Substitutions in a minibinder against an ABM domain-containing protein

The surface that the binder covered on its target, an ABM domain-containing protein from Actinomycetes, was mostly helical, with a loop and part of a strand alongside. It offered small alanine and threonine side chains, some larger hydrophobic ones, exposed backbone and scattered charges.

Target sequence: MVIVVGVARVRPGCLGDVEDAARRMAVATRSDPGCHLYRFAADLEDPETIVSVEMWADRAALDSHLAHAHTTEFLAQVTSLVEGTPEMTFHDTLPVDLR

Starting minibinder, 94 residues: MKSLEEVLEELENSPLNHIQILFTLRPYADELGLSPEEKKKLYKNFAKLMTKEVEKVKKEKGIKELSDKKDLKEIRKKVAKEILEEALEVAKKK

Co-folded model of the target and the binder:
Amino acid sequence: MVIVVGVARVRPGCLGDVEDAARRMAVATRSDPGCHLYRFAADLEDPETIVSVEMWADRAALDSHLAHAHTTEFLAQVTSLVEGTPEMTFHDTLPVDLR
Amino acid sequence: MKSLEEVLEELENSPLNHIQILFTLRPYADELGLSPEEKKKLYKNFAKLMTKEVEKVKKEKGIKELSDKKDLKEIRKKVAKEILEEALEVAKKK
């Protein structure tokens, strides 16, 4: 399983546009093969910061998702609306059974 | 300012994905003096070209999902080159 954690700060005045694009992206992405989780959230300590959490069945599912039209369109929409480069971390993981 | 060839070499030598390509291209578009409207058009063209090339390979191979690393790397490299050439042409007209 691949877990992806993303953190991005939105440029002043752009939050509404980014949130709208992110909602559409999340709805579309949940239908991508191998998507187990895809969510955006606002940071409680800084509402101009958006956090993403993603879970993918494997690396191939993630790579295919990154090639989908809705992914590329989302990135094209938000690249000018965020400050700096998003911090993205990728983790190859095994689930832990904590009954 | 980095040349077109230096930018392409930088993209080839790093792990490429859609996020890294666009955020690598953004500072170079700024250095070229592209307006916000010109940059928005450039990024929209990137998305269109990426989709076109991905769908072409999916059709050629008869597959519904494209995850092959070599294919994706070749597509990203081709589209990045075309988008950088477009940015340079836009800058020349100023």
């Amino acid at each position: 399983m691949v877990i992806v954690v993303g953190v991005a700060r939105v440029r002043p005045g752009c939050l509404g546009d980014v949130e709208d694009a992110a909602r559409r992206m999340a709805v579309a992405t949940r239908s991508d093969p191998g998507c187990h989780l895809y969510r955006f959230a606002a940071d409680l300590e800084d509402p101009e910061t958006i956090v993403s959490v993603e879970m993918w069945a494997d690396r191939a599912a993630l790579d295919s998702h990154l090639a989908h039209a809705h992914t590329t369109e989302f990135l094209a929409q938000v690249t000018s609306l965020v400050e700096g480069t998003p911090e993205m971390t990728f983790h190859d993981t095994l689930p832990v059974d904590l009954r | 300012m980095k040349s077109l060839e230096e930018v392409l070499e930088e993209l080839e030598n790093s792990p490429l994905n859609h996020i890294q390509i666009l955020f690598t291209l953004r500072p170079y578009a700024d250095e070229l003096g592209l307006s916000p409207e010109e940059k928005k058009k450039l990024y929209k063209n990137f998305a269109k070209l990426m989709t076109k090339e991905v769908e072409k390979v999916k059709k050629e191979k008869g597959i519904k999902e494209l995850s092959d690393k070599k294919d994706l790397k070749e597509i990203r490299k081709k589209v990045a080159k075309e988008i950088l050439e477009e940015a340079l042409e836009v800058a020349k007209k100023k």

All structures and effects on binding were computed with a model, and none was measured.

Binder helix 2 lay across target L66, T72, L75 and T79 and reached the target loop from V82 to P86. Helix 3 followed the target from A67 to T79, while the next binder loop and helix 4 sat near target R59 to H68. Each mutant was made from the running best, initially the starting design, and compared with it. Below, residues belong to the binder unless marked as the target's.

The first mutant, F23Y with R26Q and V54M, was far less likely to bind, by the model. In helix 2, F23 had rested against target T79 and the adjoining loop, and R26 had hydrogen-bonded to the backbone of target T79, V82 and G84. V54 in helix 3 had touched target A67. Glutamine may be too short to replace arginine here, but the mutant could not be placed reliably, so its contacts were unknown.

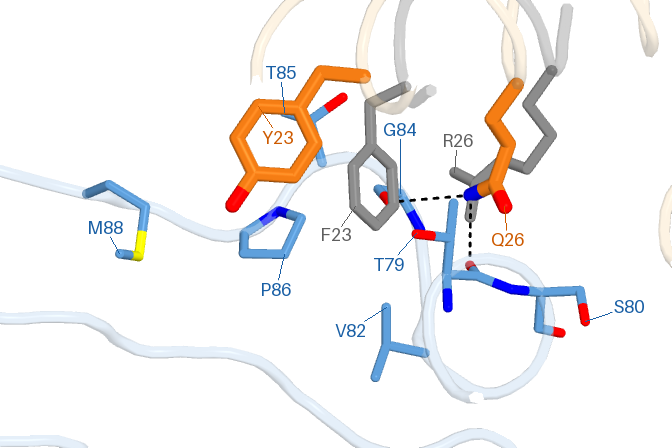
R26Q and F23Y near target T79, V82, G84 and P86, with old side chains in gray, new ones in orange and target residues in blue. Here and below, any dashes link polar atoms that lie close in one sampled model; some don't hold up in repeat predictions, and the text doesn't count them.

N13K with K69E left the modelled likelihood of binding about the same, and neither was kept. Position 13 in helix 1 had no lasting contact before or after. K69 in helix 4 had lain against the like-charged target R59. Glutamate removed that repulsion but formed no stable contact of its own, a reminder that opposite charges do not guarantee a salt bridge.

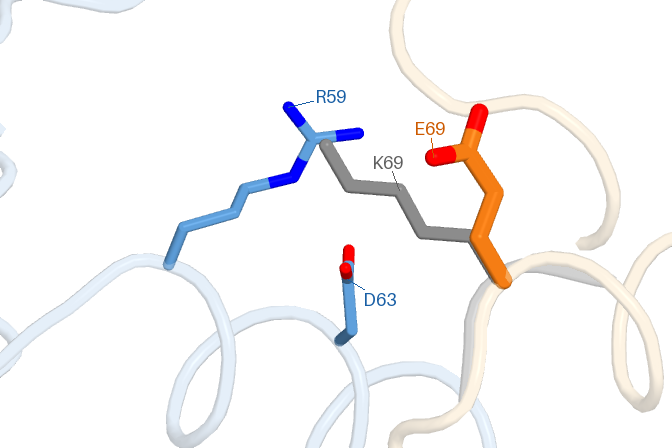
K69E beside target R59 and D63.

Combining F23A, F46I and T51S made predicted binding far less likely. A23 lost the ring's contacts with target T79 and the loop. In helix 3, I46 no longer held target T72, and S51 only grazed target A69. Even the unchanged R26 lost its hydrogen bonds to the backbone of target T79 and V82, suggesting that it relied on the surrounding packing.

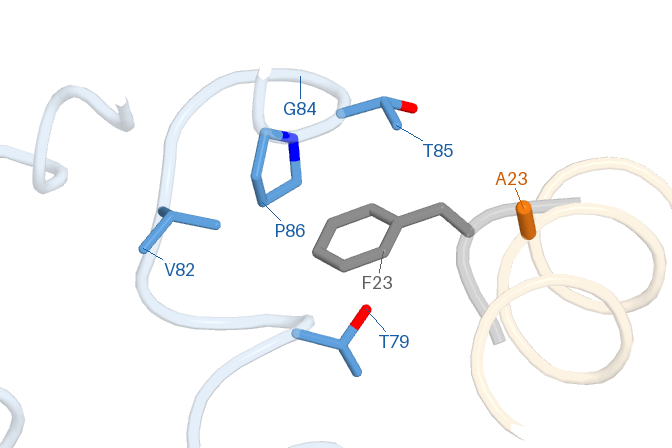
F23A with target T79, V82, G84, T85 and P86.

The model judged a mutant carrying L22V, R26V and K44Q much less likely to bind. L22 in helix 2 had packed against target L75 and T79, whereas K44 in helix 3 had only brushed target A76. No dependable complex emerged. Valine has less reach than leucine and none of arginine's side-chain hydrogen-bond donors, so either helix 2 substitution could have contributed.

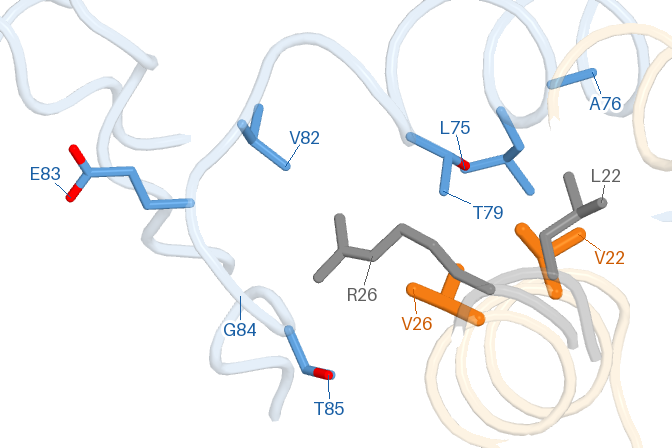
R26V and L22V near target L75, T79, V82 and G84.

With I19W, K44R and L72Y, binding became less likely in the model. Tryptophan at position 19 in helix 2 kept target L75 but exchanged target M88 for target L66. R44 gained a salt bridge to target E73 and packing on target A76, while Y72 in helix 4 traded contact with target D63 for a hydrogen bond to target R59. The bulky indole may have fitted poorly, though the contacts did not establish the cause.

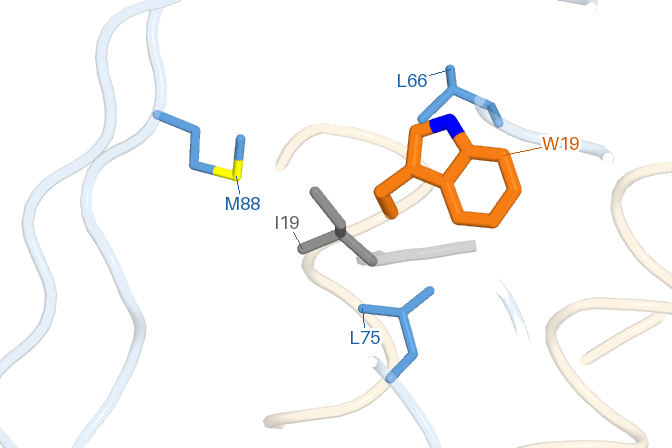
I19W among target L66, L75 and M88.

F23I and Y43H together lowered the predicted likelihood of binding. I23 still touched target T85 and P86 but no longer target T79, V82 or G84, and R26 stopped packing against target T79. H43 in helix 3 retained the tyrosine's partners, target A76 and T79. Hydrophobicity alone was probably insufficient at position 23, where a flat ring spanned more of the loop than a branched chain.

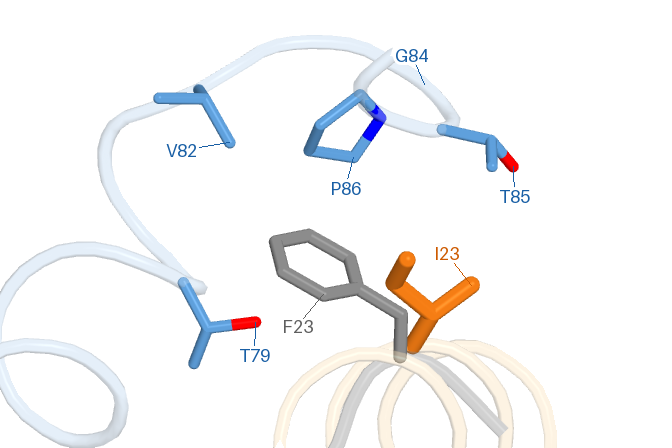
F23I beside target T79, V82, G84, T85 and P86.

The mutant with I19F, F23D and E65L was less likely to bind, by the model. F19 added target L66 and F90 to the isoleucine's contacts, but D23 touched only target T85. R26 lost its bonds to the backbone of target T79 and V82, although it gained one to that threonine's side chain. In the binder loop, L65 stayed against target P33 but could not reproduce the glutamate's hydrogen bonds to target S64 and H68. These losses seemingly outweighed the added packing.

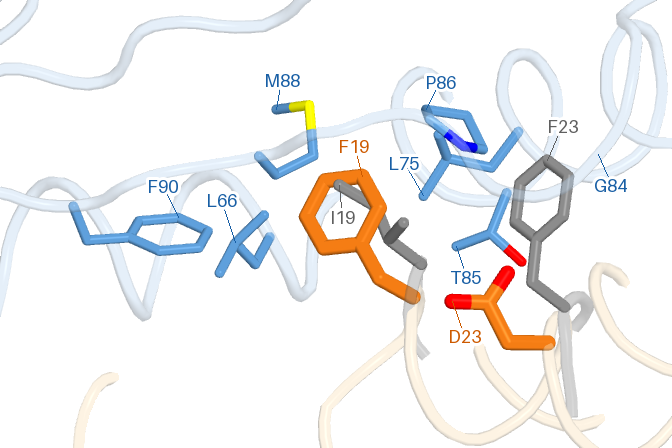
F23D and I19F with target L66, L75, T85, M88 and F90.

For L22A, M50Y and K69E, the computed chance of binding fell sharply. A22 kept target T79 but lost target L75, Y50 in helix 3 reached target A67 as well as T72, and E69 again lacked a stable partner. Since K69E had appeared in a neutral mutant, suspicion fell on the lost leucine packing or the new tyrosine.

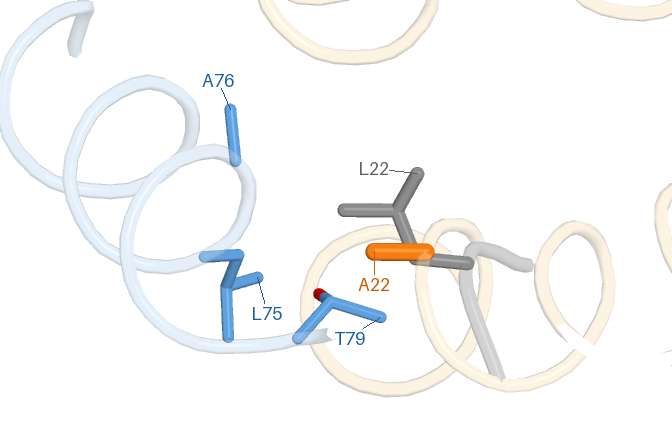
L22A near target L75, A76 and T79.

R26Y paired with F46N gave a design far less likely to bind, according to the model. It had no trustworthy placement on the target. Tyrosine is poorly suited to copying arginine's spread of backbone hydrogen bonds, and the small, polar asparagine would hardly replace the F46 ring against target T72.

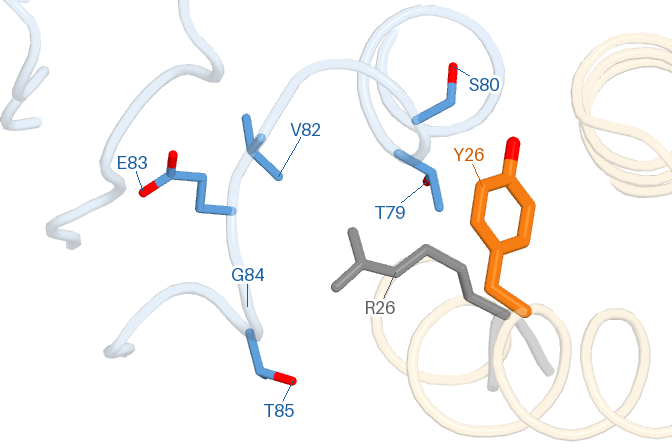
R26Y, laid onto the earlier design's pose, near target T79, V82 and G84.

After R26M, F46L and V54F, predicted binding was much less likely. The arrangement of the complex was again uncertain. Methionine is long and flexible, but its side chain cannot donate hydrogen bonds to the target backbone. A smaller residue facing target T72 and a larger one facing target A67 may also have unsettled helix 3.

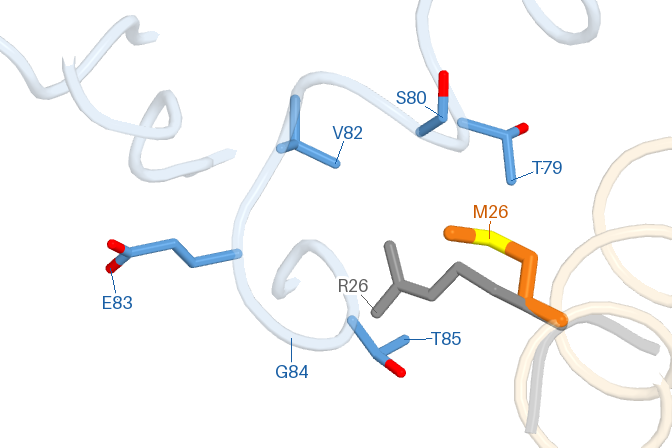
R26M, laid onto the earlier design's pose, beside target T79, V82 and G84.

F46L, A47N and L66V greatly reduced the modelled likelihood of binding. A47 in helix 3 had sat against target T72 and E73, while the binder's own L66, in a loop, had only skimmed target D63, S64 and A67. No reliable complex was predicted even with R26 present, which hinted that the close fit around target T72 mattered too.

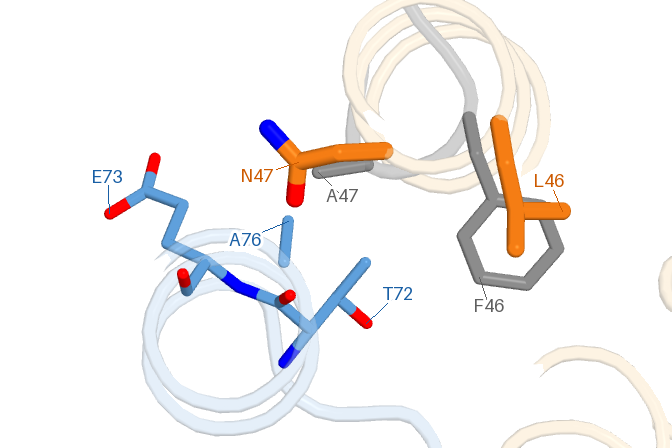
A47N and F46L with target T72, E73 and A76.

A mutant bearing Y43F, V54L and K69L came out far less likely to bind in the model. F43 and L54 kept their predecessors' partners, while L69 lost target R59. Binder L66 gained contact with target A67, and E65 lost its hold on target P33, S64 and H68. A shift of that binder loop might explain the result, but no single substitution could be blamed. The starting design remained the running best.

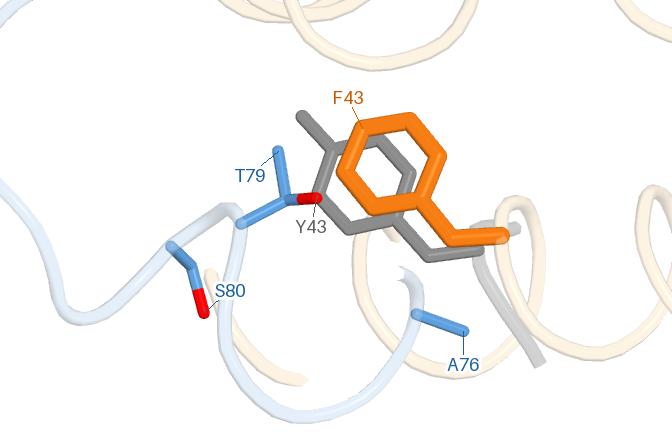
Y43F beside target A76, T79 and S80.

P36E with K69R was more likely to bind, by the model, and became the running best. P36 in helix 3 had made no lasting contact, whereas E36 formed a salt bridge with target R11. Along the same helix, K40 and Y43 gained contact with target S80. R69, like the lysine, lay against the positive target R59. The new charge pair seemed the likelier explanation, although neither substitution was tested alone.

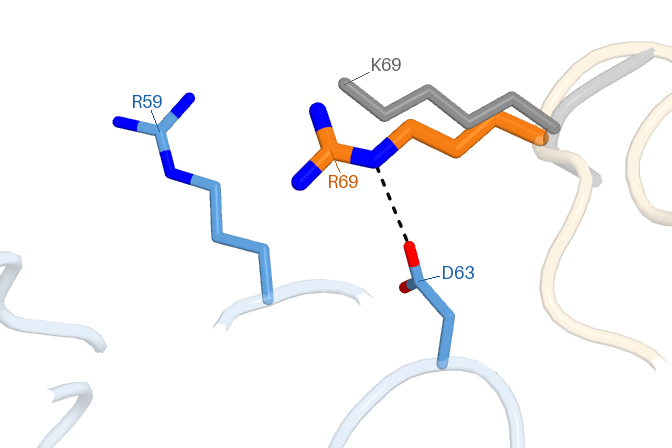
K69R beside target R59 and D63.

Adding S14G, H18Q and T51N raised the predicted likelihood of binding, and all three were carried forward. Q18 in helix 2 kept the histidine's hydrogen bond to the backbone of target L66 and gave up packing on target L75. It also bonded to target T72, as H18 had in the starting design. N51 stayed against target A69 and added a hydrogen bond to target E73, while loop position 14 had no steady partner either way. The amides may have suited these polar groups better.

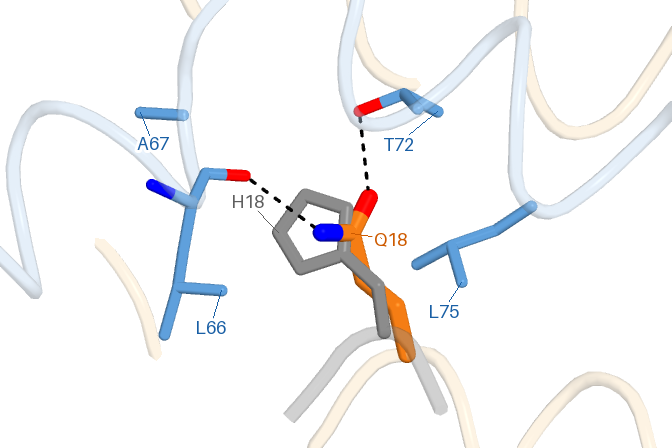
H18Q among target L66, A67, T72 and L75.

N17L, M50F and K73R made binding more likely in the model, giving a new running best. F50 covered target A67 as well as the methionine's partner, target T72. L17, in a loop, lightly touched target L66 and F90, and position 73 in helix 4 still had no stable contact. I19 gained target P86, and the N51 hydrogen bond moved from target E73 to the backbone of target A69. A ring over small side chains plausibly helped, though Y50 had reached the same residues in a mutant that fared badly, perhaps because of its hydroxyl or the accompanying L22A.

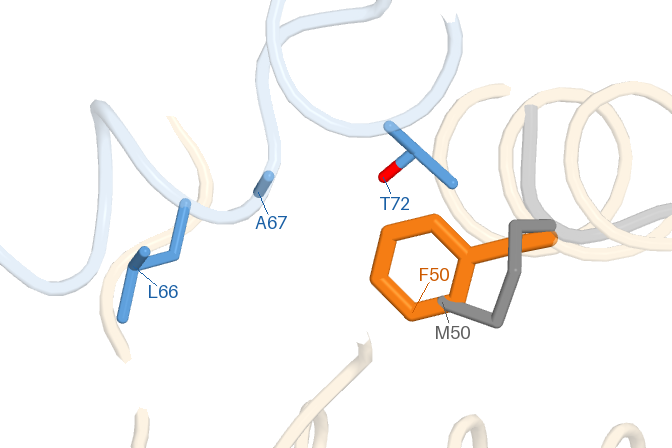
M50F near target L66, A67 and T72.

Y43V with the reversion N51T was less likely to bind, by the model, and was not kept. V43 held target A76 but lost target T79 and S80, and T51 touched target A69 without bonding to its backbone. Packing also disappeared between Q18 and target T72, K40 and target S80, and A47 and target E73, consistent with a looser fit.

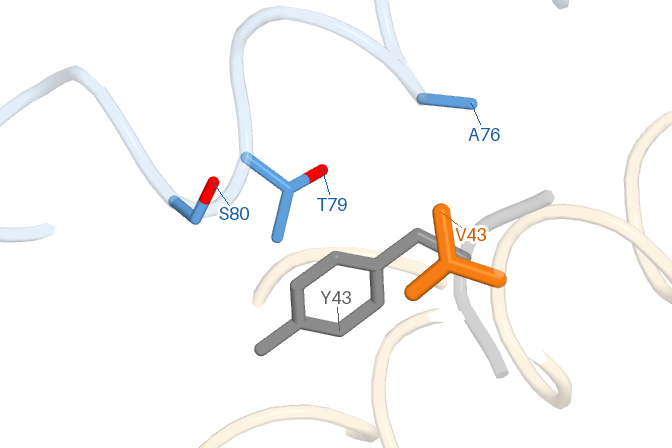
Y43V beside target A76, T79 and S80.

The best design overall carried S14G, N17L, H18Q, P36E, M50F, T51N, K69R and K73R. By the model, it was far more likely to bind than the starting design.

Final sequence: MKSLEEVLEELENGPLLQIQILFTLRPYADELGLSEEEKKKLYKNFAKLFNKEVEKVKKEKGIKELSDRKDLREIRKKVAKEILEEALEVAKKK

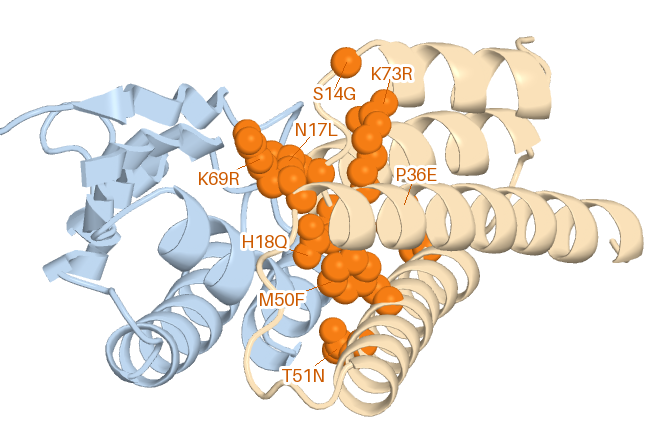
The whole final complex, with the target in pale blue, the binder in pale orange and side chains that differ from the start as orange spheres.

Against this target, the predictions favored a helix 2 with arginine at 26 to hydrogen-bond to the backbone of target T79, V82 and G84, and phenylalanine at 23 to cover the neighbouring loop. They also favored isoleucine at 19 and leucine at 22 against target L75, and glutamine at 18 between target L66 and T72. On helix 3, they preferred aromatic rings at 43, 46 and 50 over the target's alanines and threonines, small residues at 47 and 54, asparagine at 51 and glutamate at 36 opposite target R11. Glutamate at 65 tied the binder loop to target S64 and H68.

The substitutions to avoid, on these predictions, were those that replaced R26, F23 or F46, shortened L22 or Y43, or enlarged I19, A47 or V54. Every mutant combined substitutions, so each of these preferences remained an inference, best supported at positions 23, 26 and 46, where varied replacements all accompanied poorer predicted binding.